# Changing a nanobody against ribosomal protein bS6

The target is small ribosomal subunit protein bS6 from Bacillota.

Target sequence: MNKYEILYIIQNGIDDDQKSSTVEKYSKLVETLNGKVESVDKWGTKKYAYPIDYKNEGYYVLMNFEADDTVPAEIRRQMGNDENVVREMIIRK

Starting nanobody, numbered sequentially along the chain: QLQLVESGGGLVQAGGSMRLSCAASRNIRFFTMGWHRQAPGKQRELVAKINLGGTNYADSVKGRFTISRDNTKNTVYLQMNSLKVEDTAVYYCAAQLIFSEEKYWGQGTQVTVSS

The two are predicted to dock like this:
Amino acid sequence: MNKYEILYIIQNGIDDDQKSSTVEKYSKLVETLNGKVESVDKWGTKKYAYPIDYKNEGYYVLMNFEADDTVPAEIRRQMGNDENVVREMIIRK
Amino acid sequence: QLQLVESGGGLVQAGGSMRLSCAASRNIRFFTMGWHRQAPGKQRELVAKINLGGTNYADSVKGRFTISRDNTKNTVYLQMNSLKVEDTAVYYCAAQLIFSEEKYWGQGTQVTVSS
Repeated sequence: MNKYEILYIIQNGIDDDQKSSTVEKYSKLVETLNGKVESVDKWGTKKYAYPIDYKNEGYYVLMNFEADDTVPAEIRRQMGNDENVVREMIIRK
Repeated sequence: QLQLVESGGGLVQAGGSMRLSCAASRNIRFFTMGWHRQAPGKQRELVAKINLGGTNYADSVKGRFTISRDNTKNTVYLQMNSLKVEDTAVYYCAAQLIFSEEKYWGQGTQVTVSS
């Protein structure tokens, strides 16, 4: 079990319920993969320095979790296939 | 909201050393952190920056200054060695969240290098 921190950006064009559902999806994914979510911080909508996918802002979320070494790759894979996730960055602590 | 508080400035003789600290009010892991300085009558200039990709320094301080960070303390440091009179300035800590235009500044700390 290692400690990880992920910052991910949800596209801002979906409503608050869809944003909340996306946050819940990835918290549950950690738990489904036998990890433990330590915290989820919704940092909110931030303007980008440069357009991403022709958009000027996104919804930032910070999640801290514990999991085995295989879990970060699966989170990246699912987020990469999720049209509501613009960017993600995972760091082992 | 991210608050930045600088400390460690003061008076030092040329050739001496000084370490500046910048305490952040929250997690700085996904920020580009930096030190800027403004001498009297001059524009504010970047001195050093640090992010997940590494460090970068102004040519005037390379080899003399070192930026570092302690993510567990949400603190960034600037170690300044071989100080020169021309390093005299107000030093500001800055933070910019990854991909974002949002930039945060501290209130600054005075560094005075005497001959």

All structures and outcomes here are computed predictions rather than measurements, and real binding may differ.

## Glu101→Phe

Q: The binder's Glu101, in CDR3, rests against target Lys47 and Ala49 and shares a backbone hydrogen bond with Lys47. What does phenylalanine do here?

A: The variant is predicted to bind worse, so the starting design remains the parent. Phe101 keeps the backbone bond but loses the packing, which suggests that its bulky ring finds no useful partner.

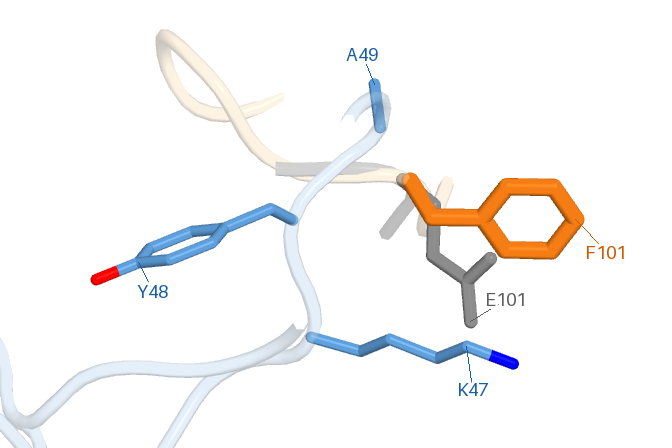
Glu101→Phe near target Lys47 and Ala49, with the old side chain gray, the new one orange and target residues blue. Dashes in these pictures mark polar contacts in a single prediction; the text goes by what most predictions agree on, which may be fewer bonds.

## Arg29→Lys

Q: Arg29 in CDR1 forms a salt bridge with target Glu5, touches Ile91 and lies near the like-charged Lys93. Can lysine stand in?

A: Predicted binding is far worse, and arginine stays. Lys29 still pairs with Glu5 but misses Ile91, and binder Arg26 loses target Trp43. Arginine's reach and broad tip probably matter beyond its charge.

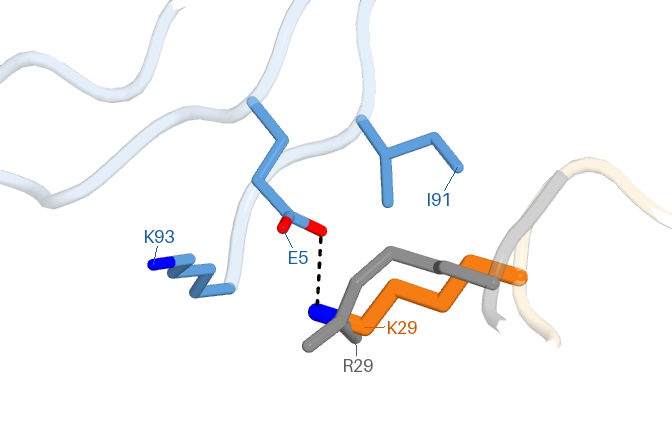
Arg29→Lys beside target Glu5, Ile91 and Lys93.

## Phe99→Trp

Q: Phe99 in CDR3 touches target Ile52 and Arg87, and its backbone bonds to that of Ala49. How does the larger tryptophan fare?

A: It is predicted to bind better and becomes the parent. Trp99 keeps the backbone bond and Arg87, leaves Ile52, and reaches target Leu7, Ile9, Tyr60, Glu88 and Met89. Wider coverage of these strands seems to outweigh binder Leu52 losing touch with Met89.

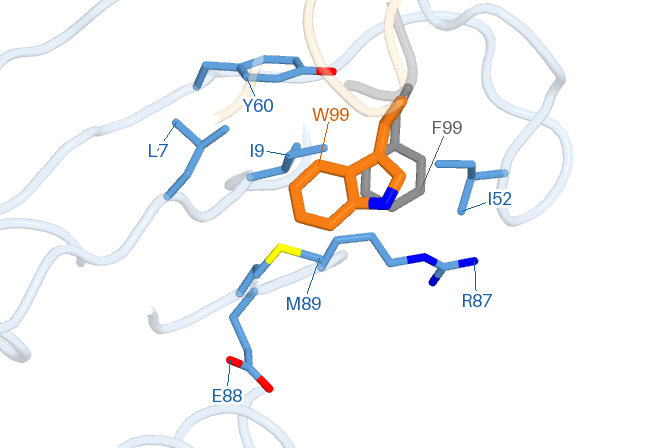
Phe99→Trp among target Leu7, Ile9, Ile52, Arg87 and Glu88.

## Ser100→Ala

Q: Ser100 in CDR3 hydrogen-bonds to the backbone of target Lys47, while its own backbone bonds to Tyr60. What follows when alanine removes the hydroxyl?

A: By the model, binding is more likely, and the change is carried forward. Ala100 keeps only the Tyr60 bond. Binder Trp99 also loses target Leu7 and Tyr60, and binder Glu102 stops packing against Lys46, so the contacts do not explain the gain.

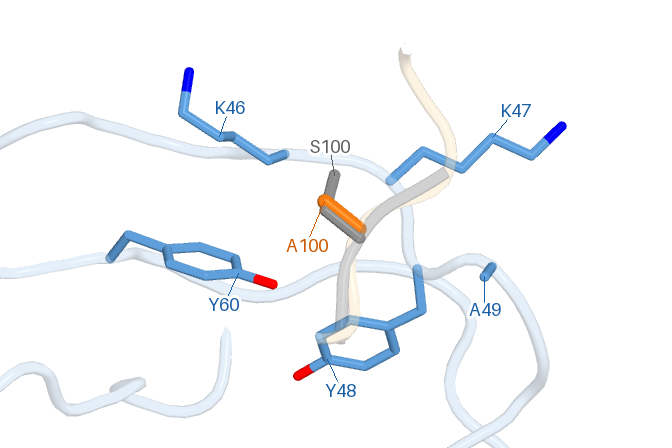
Ser100→Ala near target Lys47 and Tyr60.

## Asn27→His, Ile98→Leu, Glu101→Ala and Lys103→Thr

Q: Asn27 in CDR1 hydrogen-bonds to target Glu5 and touches Leu62. In CDR3, Ile98 meets target Met89 and Tyr60, Glu101 now holds Lys47 through a salt bridge as well as packing and its backbone, and Lys103 has no lasting contact. What if all four change?

A: The combination is predicted to bind better and is the new parent. His27 keeps Leu62 without the Glu5 bond, Leu98 adds target Leu7, Ala101 retains just its backbone bond, and Thr103 stays uninvolved. Binder Leu97 and Trp99 also gain Leu7, though Trp99 leaves Met89. Hydrophobic packing around Leu7 may help, but no single change can take the credit.

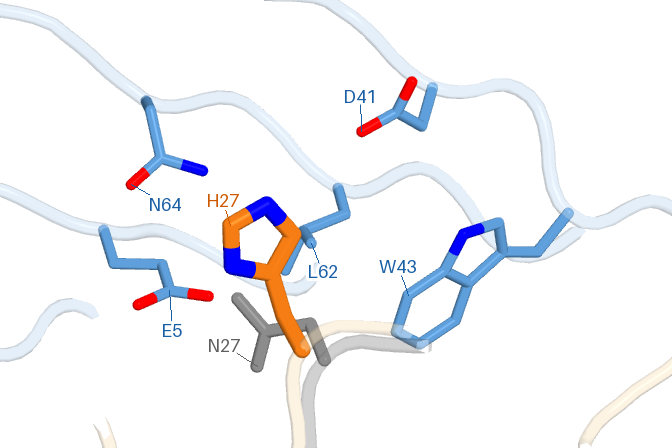
Asn27→His near target Glu5 and Leu62.

## Arg26→Met

Q: Arg26 in CDR1 lies against target Trp43. What happens with an uncharged methionine?

A: Predicted binding is about the same, and the parent is kept. Met26 also lies against Trp43, so this contact seems not to need a charge.

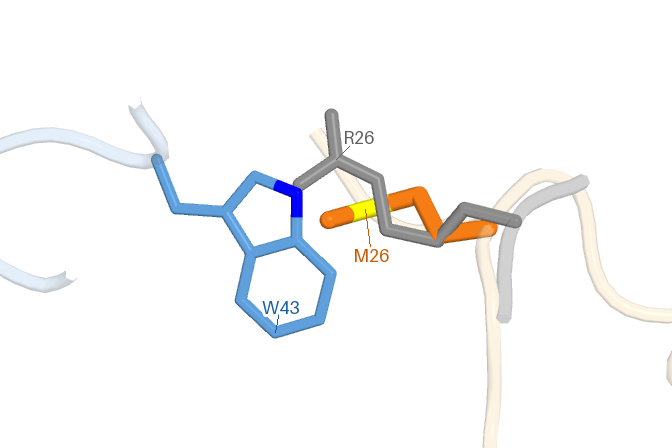
Arg26→Met beside target Trp43.

## His27→Asn, Ile28→Phe, Gly53→Asp and Trp99→Phe

Q: Binder His27 touches target Leu62, and Trp99 covers Leu7, Ile9, Arg87 and Glu88. Ile28 in CDR1 and Gly53 in CDR2 make no consistent contact. How do these changes work together?

A: The variant is far less likely to bind, by the model, and is dropped. Asn27 trades Leu62 for the Glu5 bond, while Phe28 and Asp53 find no steady partner. Phe99 packs only against Ile52 and Arg87, and binder Leu97 loses Leu7. Uncovering the strands probably contributes, though the other changes may add to the cost.

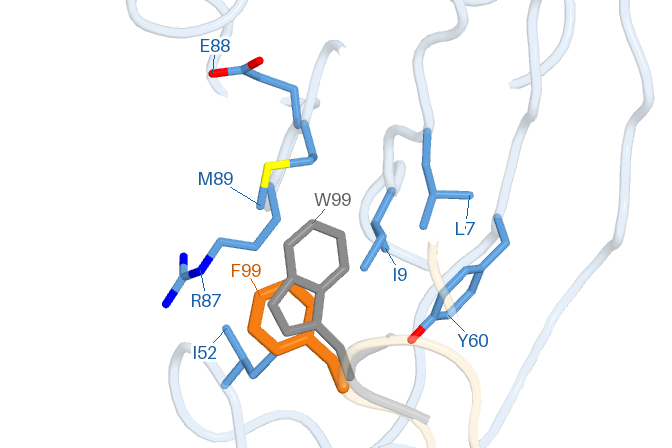
Trp99→Phe among target Leu7, Ile9, Ile52 and Arg87.

## Phe30→Tyr, Phe31→Glu, Leu97→Asp and Ala101→Tyr

Q: In CDR1, Phe30 sits on target Glu5, Ile6, Leu7, Leu62, Met89 and Ile91, and Phe31 on Trp43. In CDR3, Leu97 touches target Leu7, Trp43, Lys46 and Tyr60, and Ala101 bonds to the Lys47 backbone. What do more polar side chains do?

A: They are predicted to make binding far worse, and the parent stands. The model cannot place this binder reliably, so there are no new contacts to read. Putting negative charges against a largely hydrophobic surface is a plausible cause, but no change is isolated.

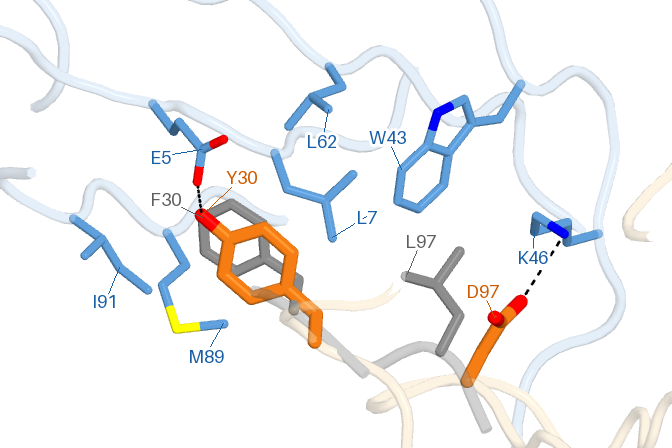
Phe30→Tyr and Leu97→Asp with target Leu7, Trp43, Leu62 and Met89.

## Phe30→Met, Leu97→Phe, Leu98→Ile and Ala101→Leu

Q: Binder Phe30, Leu97 and Leu98 all meet target Leu7, while Ala101 bonds to Lys47 through the backbone. What about a different set of hydrophobic side chains?

A: This set is predicted to bind far worse and is not kept. Met30 lacks the contact with target Leu62 and Phe97 that with Lys46. Ile98 keeps the same partners, and Leu101 adds packing against Lys47 and Ala49. Shape appears to matter as well as hydrophobicity, though the loss cannot be pinned on one position.

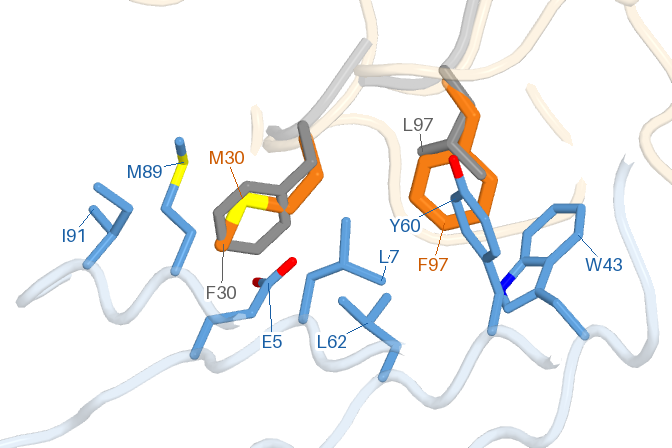
Phe30→Met and Leu97→Phe with target Leu7, Trp43, Tyr60 and Leu62.

## Leu98→Val

Q: Leu98 in CDR3 nestles against target Leu7 and Met89, with a backbone hydrogen bond to Tyr60. How does the shorter valine compare?

A: By the model, it is far less likely to bind, so leucine stays. Val98 keeps the hydrogen bond but reaches neither Leu7 nor Met89, and binder Trp99 exchanges Leu7 for Met89. Valine is probably too short to fill this hydrophobic space.

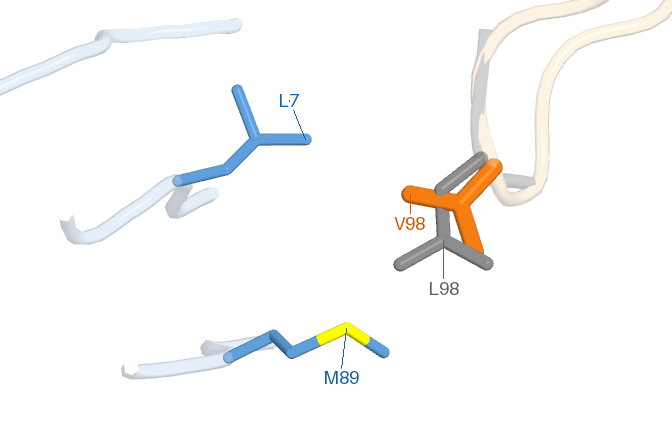
Leu98→Val beside target Leu7 and Met89.

## Phe31→Leu

Q: Phe31 in CDR1 leans on target Trp43. Does replacing its ring with leucine matter?

A: The predicted binding is essentially unchanged, and the parent remains. Leu31 still meets Trp43, suggesting that an aromatic ring is optional. Shifts elsewhere may balance out: for example, binder Arg26 gains a salt bridge with target Asp41, while binder Leu97 loses Lys46.

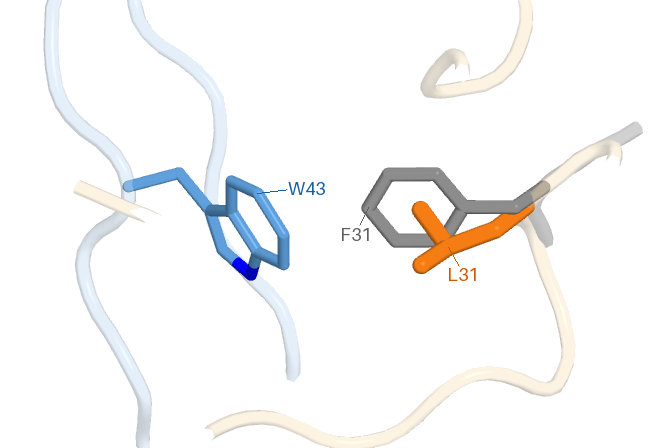
Phe31→Leu beside target Trp43.

## Trp99→Leu

Q: Binder Trp99 spans target Leu7, Ile9, Arg87 and Glu88. What does leucine make of this site?

A: The variant is predicted to bind worse and is set aside. Leu99 keeps the backbone bond to target Ala49 but, like phenylalanine, packs only against Ile52 and Arg87. It seems too small to reach Leu7 and Ile9.

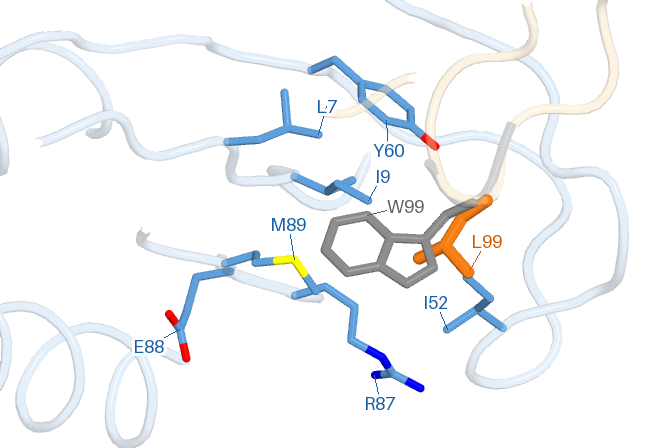
Trp99→Leu among target Leu7, Ile9, Ile52 and Arg87.

## Trp99→Pro

Q: Besides its ring contacts, binder Trp99 shares a backbone hydrogen bond with target Ala49. What is the effect of proline?

A: Binding becomes far less likely, by the model, and tryptophan stays. No dependable arrangement of the complex emerges. Proline removes the large ring, lacks a backbone NH and restricts the loop, any of which could be responsible.

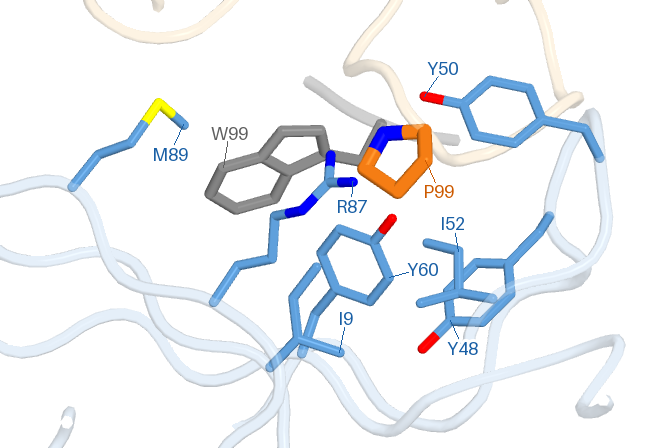
Trp99→Pro with target Ile9, Ile52, Tyr60 and Arg87.

## Leu97→Trp

Q: Leu97 in CDR3 sits among target Leu7, Trp43, Lys46 and Tyr60. How does tryptophan do there?

A: Predicted binding is worse, so the parent keeps leucine. Trp97 holds the same partners except Lys46. Nearby, binder Trp99 loses target Glu88 and binder Ala100 loses its bond to Tyr60, suggesting that the extra bulk displaces the loop.

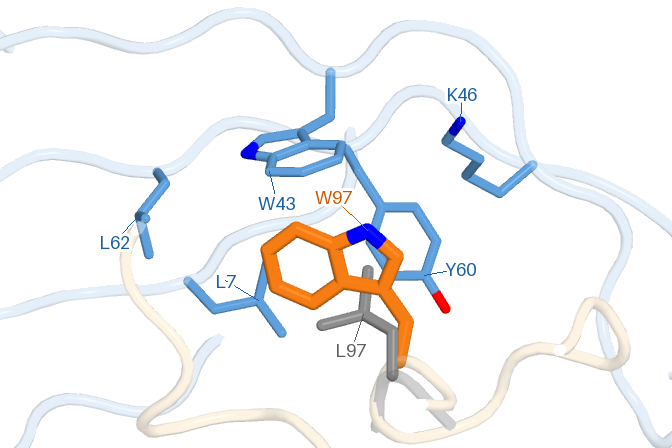
Leu97→Trp among target Leu7, Trp43, Lys46 and Tyr60.

## Phe30→Trp

Q: Phe30 in CDR1 covers target Glu5, Ile6, Leu7, Leu62, Met89 and Ile91. What does a larger ring bring?

A: This variant is predicted to bind worse and is not adopted. Trp30 keeps all those partners and adds a hydrogen bond to Glu5. However, binder Arg26, Arg29 and Leu97 lose packing against target Trp43, Glu5 and Leu7, respectively. The ring may fit only at its neighbours' expense.

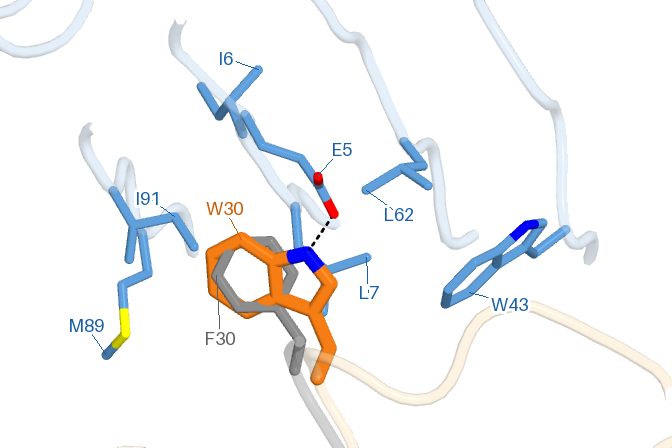
Phe30→Trp among target Glu5, Leu7, Leu62, Met89 and Ile91.

## Trp99→Asp

Q: Binder Trp99 touches the target's positively charged Arg87, along with Leu7, Ile9 and Glu88. What happens with a negatively charged aspartate?

A: It is predicted to bind far worse, leaving the parent unchanged. Asp99 forms a salt bridge with Arg87, hydrogen-bonds to target Tyr50 and touches Ile52, but gives up Leu7, Ile9 and Glu88. The new polar contacts apparently cannot replace the ring's broad packing.

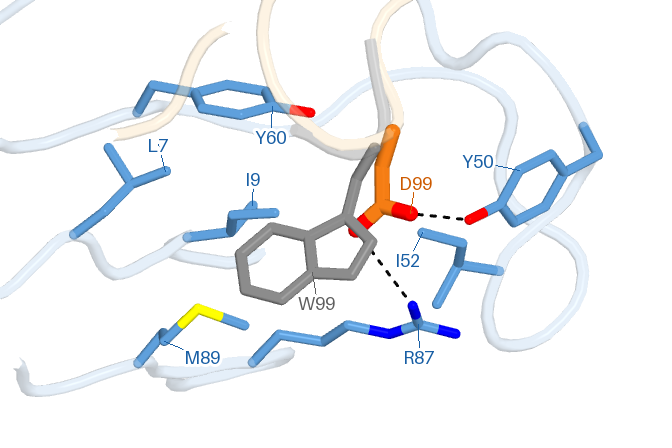
Trp99→Asp among target Leu7, Ile9, Tyr50 and Arg87.

## The resulting design

The best design carries Asn27→His, Ile98→Leu, Phe99→Trp, Ser100→Ala, Glu101→Ala and Lys103→Thr. It is predicted to bind far better than the start, with a confidently modelled interface.

Final sequence: QLQLVESGGGLVQAGGSMRLSCAASRHIRFFTMGWHRQAPGKQRELVAKINLGGTNYADSVKGRFTISRDNTKNTVYLQMNSLKVEDTAVYYCAAQLLWAAETYWGQGTQVTVSS

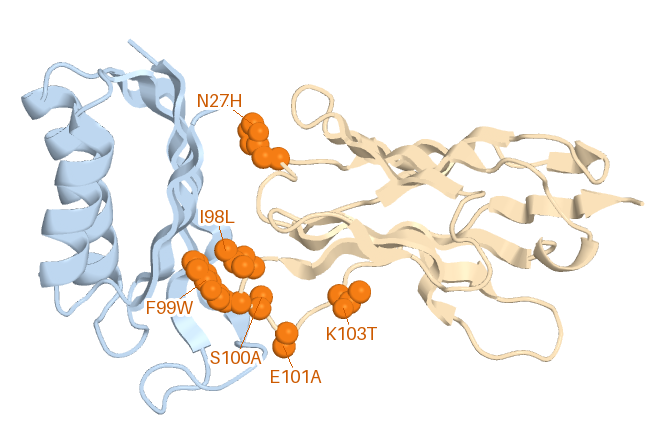
The final complex, with the target pale blue, the binder pale orange and side chains that differ from the start as orange spheres.

## What bS6 wants from a binder

The predictions favor well-fitted hydrophobic side chains on the target's strands around Leu7. Binder Phe30, Leu97, Leu98 and Trp99 carry this interface. Tryptophan is the best residue tried at 99, where it reaches target Leu7 and Ile9, yet it appears too bulky at 30 and 97.

Around this core, the model prefers arginine to lysine at binder position 29, facing target Glu5 and Ile91. The backbone of binder residues 98 to 101 bonds to target Tyr60, Ala49 and Lys47, and alanine suffices at 100 and 101. Binder positions 26 and 31, against target Trp43, tolerate methionine and leucine, respectively.

The predictions argue against shortening Leu98 to valine, placing phenylalanine at 101, or using a smaller residue at 99, especially proline or aspartate. Acidic residues at 31 and 97 also look unfavorable, though they appear only in a combined variant.